Substitutions in an antibody Fv against a cyanobacterial nucleotidyl transferase domain

The target is a polymerase nucleotidyl transferase domain-containing protein from Cyanobacteriota: MLRWPEPHQVLRQVETWAAEQAARVPSLERVAVFGSYGRGQAGVGSDLDLLLIDAHASGSQQERLLLWPLERLPLSCDALVLTPAEHSALLAEGSRFAGELRRDVRWVWPRRS

The starting Fv, numbered sequentially along each of VH and VL, is: VH: QVQLQESGPGLVKPSETLSLTCTVSGMSVSGHFLHWVRQAPGKGLEWLGVILDNGNTEYNTPFTSRLTISVDTSKNQFSLKLSSVTAADTAVYYCARGNRTRTNHWGQGTLVTVSS VL: EIVLTQSPDFQSVTPKEKVTITCRASQSVSHVLHWYQQKPDQSPKLLIKHADVLESGIPSRFSGSGSGTDFTLTINSLEAEDAATYYCQQSVQGEATFGQGTKLEIK

Predicted structure:
């Protein structure tokens, strides 16, 4: 019988995955979850929303996603891959989405020192 | 898998309240983003509002005084009430599930006609 | 409030041709713009998320491009089943808004 994974286990797996990707792709600076997982309100059927900050990201979102093996994560996920400059510009615009990212982003990698 | 089905009266008189229910299967209504969107005959899509995974609601600005979206977790349903309707509110009404910014599961839609 | 303006409103198209539809936002929406397909008498279906990422199950003849304010949906080698109305959508600024739609009909 399939069971929906506990949210804390999902977050731990995202952190482990992110550390593996950062070792492989040194330009990866940060990884976060947002949406339901960022708010701590994920339940059965919740999507996993990821934000990756990659200093060398270029091209379309689809081209950027080719670099990241999201299929290794325990849930279907939806990812947005931004450069640090793109991320800063998005936050500076004062949109509702920028507000959501400020409130609901949970940075899972790197681990804080 | 996930299915959404709209239900409610197909005819509503002017000045009355339009009331629709979306019945959801394959997922719980709690902890998800649930939307209402409508489409007047021959016109484009118009987003009405969303109930967020924390239970708060966000409404499209023209509707803030007339629209209520609510959830009934015991029946796994969420609903729409639009008060003081006019002929301009005649449309196909869709419920949908997605994230806060987009929808990827839609109901089949139900036509509501506002007419004397 | 962000206004999304699509072009053209309507286009008659021939199978196997390349079709391009544009969406222009009145303010930047970064990469967070989505495309939907609505066939006659059907509910909308998500085609493309984040400007250019195909939703699962969508044929590769569909592609998207753009960021900021100018976005394009392309159908490479149109098929008869692609006759539909196409909508762009944003929800970065305020409430979600849709473009007015682009209707494609087969010649």
């Amino acid at each position: 019988m399939l069971r929906w994974p506990e949210p804390h286990q999902v977050l731990r797996q995202v952190e482990t995955w992110a550390a593996e990707q950062a070792a492989r792709v040194p330009s990866l600076e940060r990884v976060a979850v947002f949406g339901s997982y960022g708010r701590g309100q994920a339940g059965v059927g919740s999507d996993l929303d990821l934000l990756l900050i990659d200093a060398h990201a270029s091209g379309s979102q689809q081209e950027r996603l080719l670099l990241w093996p999201l299929e290794r994560l325990p849930l279907s996920c939806d990812a947005l891959v931004l450069t640090p400059a793109e991320h800063s510009a998005l936050l500076a615009e004062g949109s509702r989405f920028a507000g959501e990212l400020r409130r609901d982003v949970r940075w899972v990698w790197p681990r804080r020192s | 898998q996930v299915q959404l089905q709209e239900s409610g009266p197909g005819l509503v008189k002017p000045s009355e309240t339009l009331s629709l229910t979306c019945t959801v299967s394959g997922m719980s209504v709690s902890g998800h983003f649930l939307h209402w969107v409508r489409q007047a005959p021959g016109k484009g899509l118009e987003w009405l509002g969303v109930i967020l995974d924390n239970g708060n609601t966000e409404y499209n600005t023209p509707f803030t005084s007339r629209l209520t979206i609510s959830v009934d977790t015991s029946k796994n349903q969420f609903s729409l009430k639009l008060s003081s309707v006019t002929a301009a509110d005649t449309a196909v009404y869709y419920c949908a599930r997605g994230n806060r910014t987009r929808t990827n599961h839609w109901g089949q839609g139900t036509l509501v006609t506002v007419s004397s | 409030e962000i206004v999304l303006t699509q072009s053209p409103d309507f286009q008659s198209v021939t199978p196997k041709e390349k079709v391009t539809i544009t969406c222009r936002a009145s303010q930047s929406v970064s990469h967070v713009l989505h495309w939907y397909q609505q066939k006659p008498d059907q509910s909308p279906k998500l085609l493309i998320k984040h400007a250019d990422v195909l939703e699962s199950g969508i044929p590769s003849r569909f592609s998207g491009s753009g960021s900021g304010t100018d976005f394009t949906l392309t159908i490479n080698s149109l098929e008869a089943e692609d006759a539909a109305t196409y909508y762009c959508q944003q929800s970065v600024q305020g409430e979600a808004t849709f473009g007015q739609g682009t209707k494609l009909e087969i010649k």

Every structure and outcome here comes from a computational prediction, not from an assay.

Round 1 pairs VH G31H with VL V32L. The glycine only grazes target S36, Q41 and S46, while the valine rests against target F97. At a first pass, the pair seems to help predicted binding greatly. VH H31 hydrogen-bonds to the backbone of target Q41, lies against A42 and G43, and bonds to S46 through its own backbone. VL L32 reaches target L80 as well as F97. Both larger side chains plausibly fill empty space, though neither can be credited alone. The pair is carried forward as the running best.

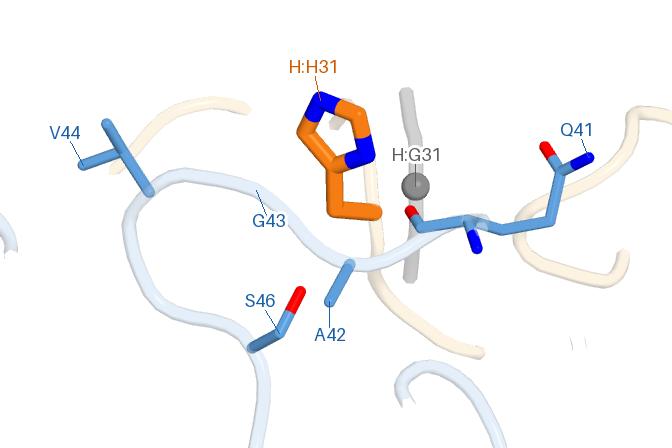
VH G31H beside target Q41, A42, G43, V44 and S46, with the old side chain gray, the new one orange and the target residues blue. Dashes in these pictures mark polar contacts in a single prediction; some don't hold up in repeat predictions, and the text doesn't count them.

Round 2 tries VL S28N, where the serine hydrogen-bonds to target E93. With this substitution, predicted binding comes out about equal to the running best. The asparagine leans on E93 without that bond, which suggests the bond matters little. The serine stays.

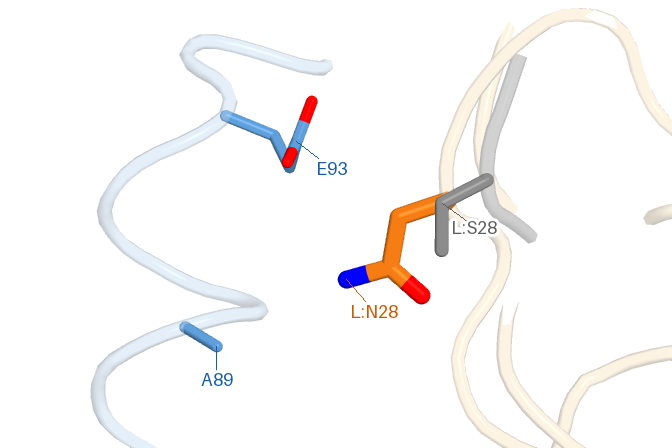
VL S28N near target A89 and E93.

Round 3 combines VH N99T and VL L32N. The old asparagine skims target D47, D49 and D78, and the leucine sits against target L80 and F97. The prediction puts their effect on binding as strongly unfavorable. No reliable bound arrangement emerges, so there are no new contacts to read. A polar amide on a hydrophobic patch is a plausible cause, but the two effects cannot be separated. Both substitutions are dropped.

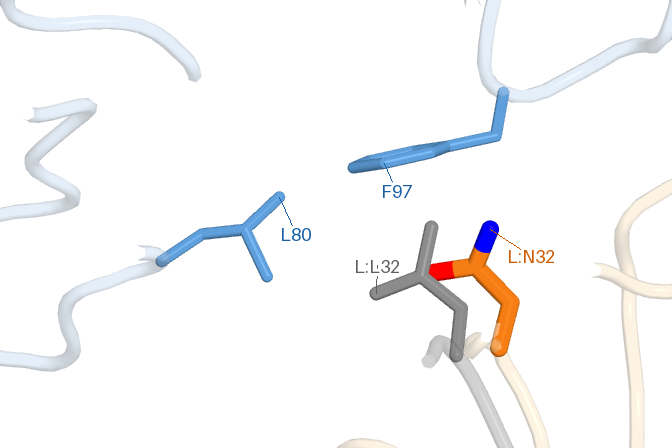
VL L32N with target L80 and F97.

Round 4 makes VH G98R, at a glycine in faint contact with target D47. A quick look at the model suggests that it hurts binding. The arginine finds no stable partner, and both the VH D53 hydrogen bond to target S36 and the VL V92 packing against target F97 disappear. Its bulk may shift the fit of the Fv, and the glycine is kept.

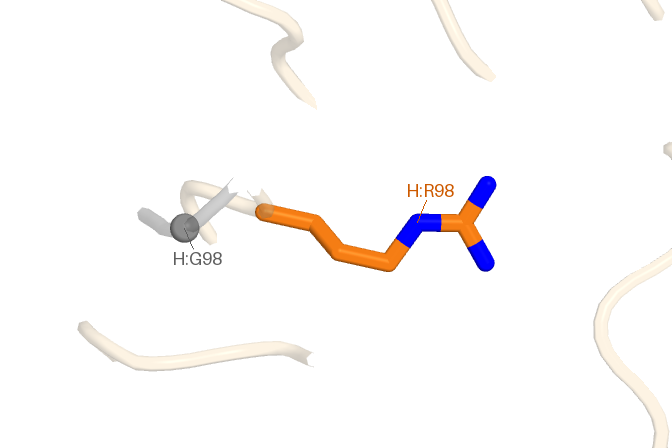
VH G98R, with no target residue close enough to be drawn.

Round 5 tests VL L32D alone, replacing the leucine that contacts target L80 and F97. With aspartate, computed binding comes out far weaker than for the running best. The model cannot place the Fv with confidence. This time the loss belongs to one position, probably because burying a charge against two nonpolar side chains is costly. The leucine remains.

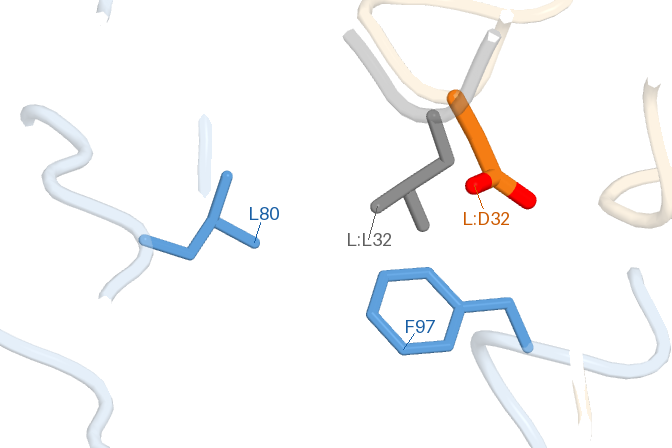
VL L32D with target L80 and F97.

Round 6 is VL V92T. The valine touches target F97 and shares a backbone hydrogen bond with it. The predicted effect on binding is unfavorable. Threonine makes a backbone bond with target R96 instead and no longer rests on F97, while VL K49 loses its packing with target D78. The two side chains are similar in shape, so trading a methyl for a hydroxyl likely explains the loss. Valine is retained.

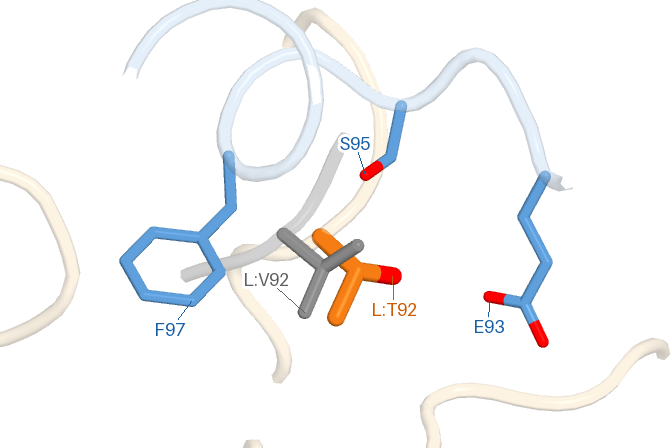
VL V92T near target E93, S95 and F97.

Round 7 introduces VL S30N at a serine that just brushes target L90. On a quick reading, it seems to hurt modelled binding. Asparagine presses more closely on L90, but VL V92 loses its packing against target F97. A polar group beside leucine may be poor compensation for that hydrophobic contact. The running best is unchanged.

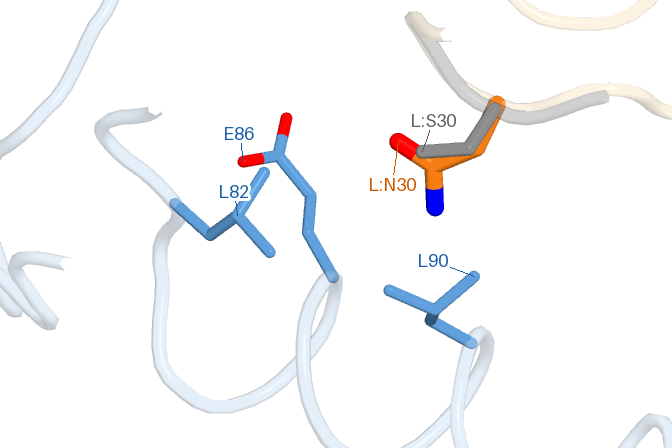
VL S30N near target L82, E86 and L90.

Round 8 tries VH R100S. The arginine forms a salt bridge with target E100 but also lies near the positive charge of target R96. With serine, predicted binding comes out stronger than for the running best. VH S100 hydrogen-bonds to target E100, bonds through its backbone to R96 and touches F97. Nearby, VH N99 gains a hydrogen bond to target D47 and VH T101 meets target F34, although VH H31, H32 and D53 give up some contact. Relief of charge repulsion and crowding probably lets the loop settle closer. This variant becomes the running best.

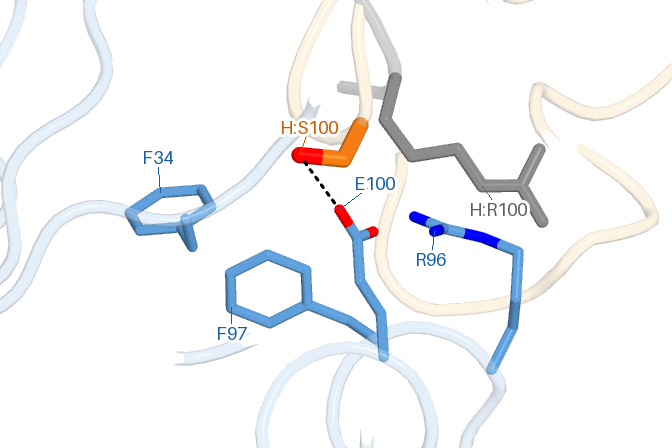
VH R100S among target F34, R96, F97 and E100.

Round 9 makes VH N104S, where the asparagine has only glancing contact with target D47. The calculation marks its effect on binding as unfavorable. Serine holds no lasting contact, and despite gains elsewhere, VH N99 loses target D47 and VH T101 loses target F34. The asparagine may help indirectly by shaping the loop, and it stays.

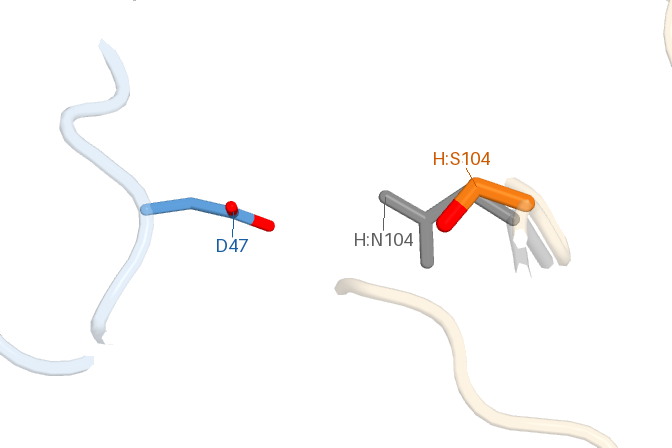
VH N104S with target D47.

Round 10 tests VH F33N, whose ring lies against target R96 in the running best. At a first pass, the substitution seems to help predicted binding. Asparagine hydrogen-bonds to target R39, and VH H31 gains contacts with target S36, A42 and G43. In exchange, VH S100 leaves target F97 and VL L54 loses its backbone bond to target Q62. A small hydrogen-bond acceptor likely suits these arginine surroundings better than a bulky ring. VH N33 joins the running best.

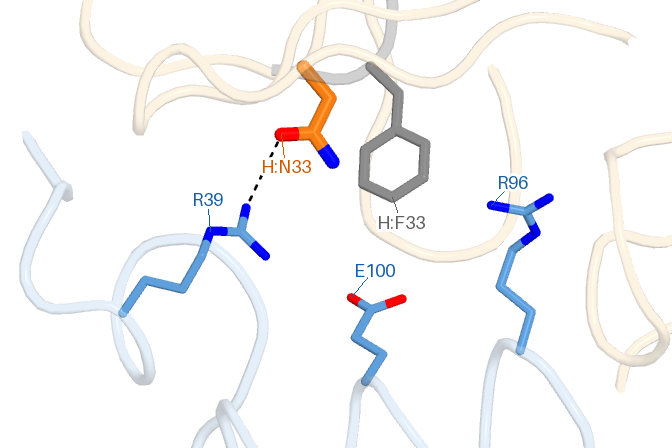
VH F33N with target R39, R96 and E100.

Round 11 pairs VL V92S with VL Q93Y. The valine rests on target F97 and bonds through its backbone to S95, R96 and F97, while the glutamine hydrogen-bonds to target E93. With both substitutions, modelled binding comes out weaker than for the running best. Serine keeps the backbone bonds to R96 and F97 but not the packing, and tyrosine trades the E93 bond for contact with S95. VL L32 also slips off target L80. The loss of nonpolar contact echoes VL V92T, though the tyrosine may share the blame. Neither is kept.

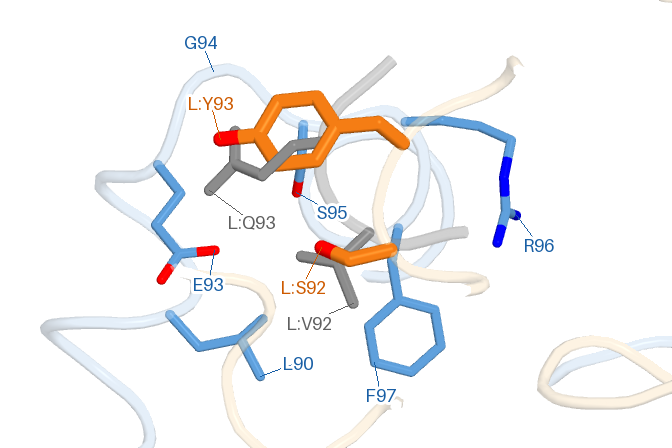
VL V92S and VL Q93Y beside target L90 and the stretch from E93 to F97.

Round 12 is VH D53Q. The aspartate forms a salt bridge with target R39, hydrogen-bonds to S36 and touches Q41. The computed effect on binding is unfavorable. Glutamine hydrogen-bonds to R39 and the Q41 backbone, while VH H31 shifts from target S36, Q41 and A42 toward V44. A longer, neutral side chain apparently cannot replace the charge pair, and the aspartate remains.

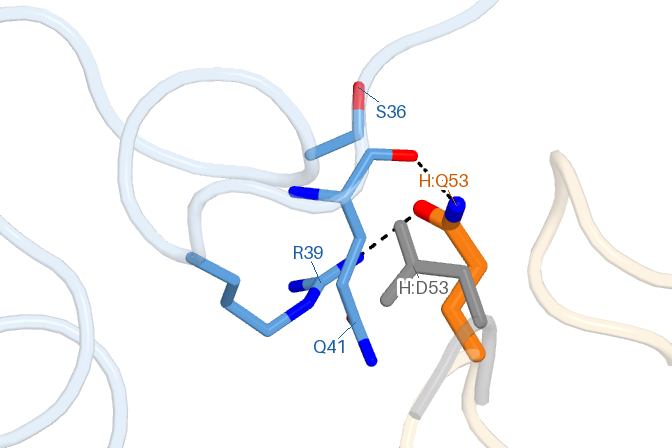
VH D53Q with target S36, R39 and Q41.

Round 13 tries VL Q93N, shortening the side chain that hydrogen-bonds to target E93. On a quick reading, the prediction seems binding-neutral. Asparagine loses that bond and only grazes target R96, so the bond appears dispensable. The running best keeps its glutamine.

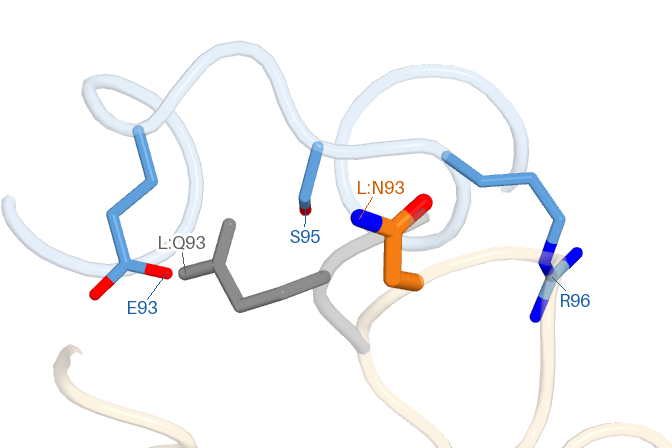
VL Q93N near target E93, S95 and R96.

Round 14 makes VL V53L, at a valine nestled against target Q61, Q62 and L65. With leucine, expected binding comes out about level with the running best. It touches the same helix residues, with some contacts shifting elsewhere, so this surface seems to accept either aliphatic side chain. Valine stays.

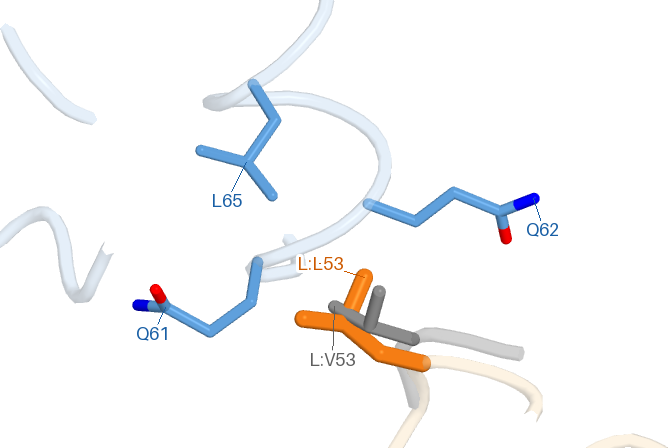
VL V53L against target Q61, Q62 and L65.

Round 15 combines VL H31S and VL L32S. The histidine touches target Q61 and hydrogen-bonds to E86, and the leucine covers target L80 and F97. The prediction rates their effect on binding as strongly unfavorable. The serines scarcely reach Q61 and F97, while VH N99 loses target D49 and VH S100 loses target F34. This fits the other losses with polar residues at VL position 32, although the histidine's share is unknown. Both substitutions are discarded.

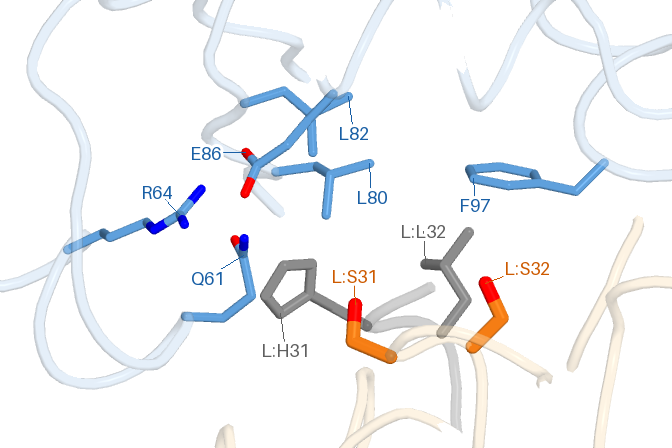
VL H31S and VL L32S with target Q61, R64, L80, L82, E86 and F97.

Round 16 pairs VH R97H with VH R102H, whose arginines form salt bridges with target D47 and D78, respectively. At a first pass, the pair seems neutral for predicted binding. VH H97 has no persistent contact, and VH H102 touches D78 without a salt bridge. The contacts do not explain why losing both bridges costs so little. The arginines are retained.

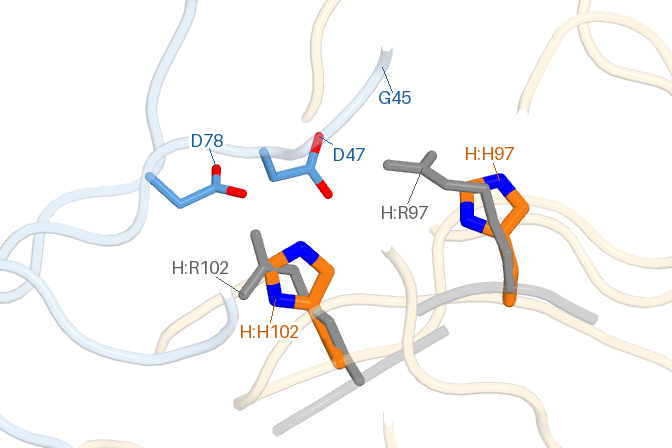
VH R97H and VH R102H near target G45, D47 and D78.

The best design overall is the one from round 10, carrying VH G31H, VH F33N, VH R100S and VL V32L. It has a confidently modelled interface and is predicted to bind far better than the start.

Its sequence is: VH: QVQLQESGPGLVKPSETLSLTCTVSGMSVSHHNLHWVRQAPGKGLEWLGVILDNGNTEYNTPFTSRLTISVDTSKNQFSLKLSSVTAADTAVYYCARGNSTRTNHWGQGTLVTVSS VL: EIVLTQSPDFQSVTPKEKVTITCRASQSVSHLLHWYQQKPDQSPKLLIKHADVLESGIPSRFSGSGSGTDFTLTINSLEAEDAATYYCQQSVQGEATFGQGTKLEIK

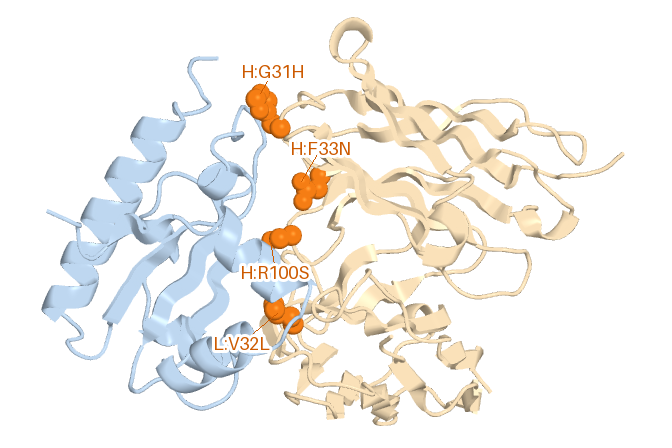
The whole final complex, with the target pale blue, the Fv pale orange and the side chains that differ from the start as orange spheres.

Against this target, the predictions most clearly favor nonpolar cover for target L80 and F97, supplied by leucine at VL 32 and valine at VL 92. Every variant with a polar or charged residue at either position fares worse. Around target S36, R39 and the loop from Q41 to S46, they favor aspartate at VH 53 for the salt bridge and asparagine at VH 33 for a hydrogen bond. Histidine at VH 31 fits along that loop, though its benefit is seen only together with VL L32.

In the third VH loop, the predictions prefer a small polar serine at position 100 to an arginine close to target R96. They also favor keeping VH G98 and VH N104, even though these hardly contact the target. Acidic target residues do not automatically call for arginine: adding one at VH 98 lowers predicted binding, and replacing those at VH 97 and 102 with histidines changes little.

There appears to be room for conservative variation at VL 28, 53 and 93. What the predictions advise against is polarity on the hydrophobic patch, loss of the charge pair with target R39, and substitutions such as VL S30N that gain a local contact while loosening the hold on target F97.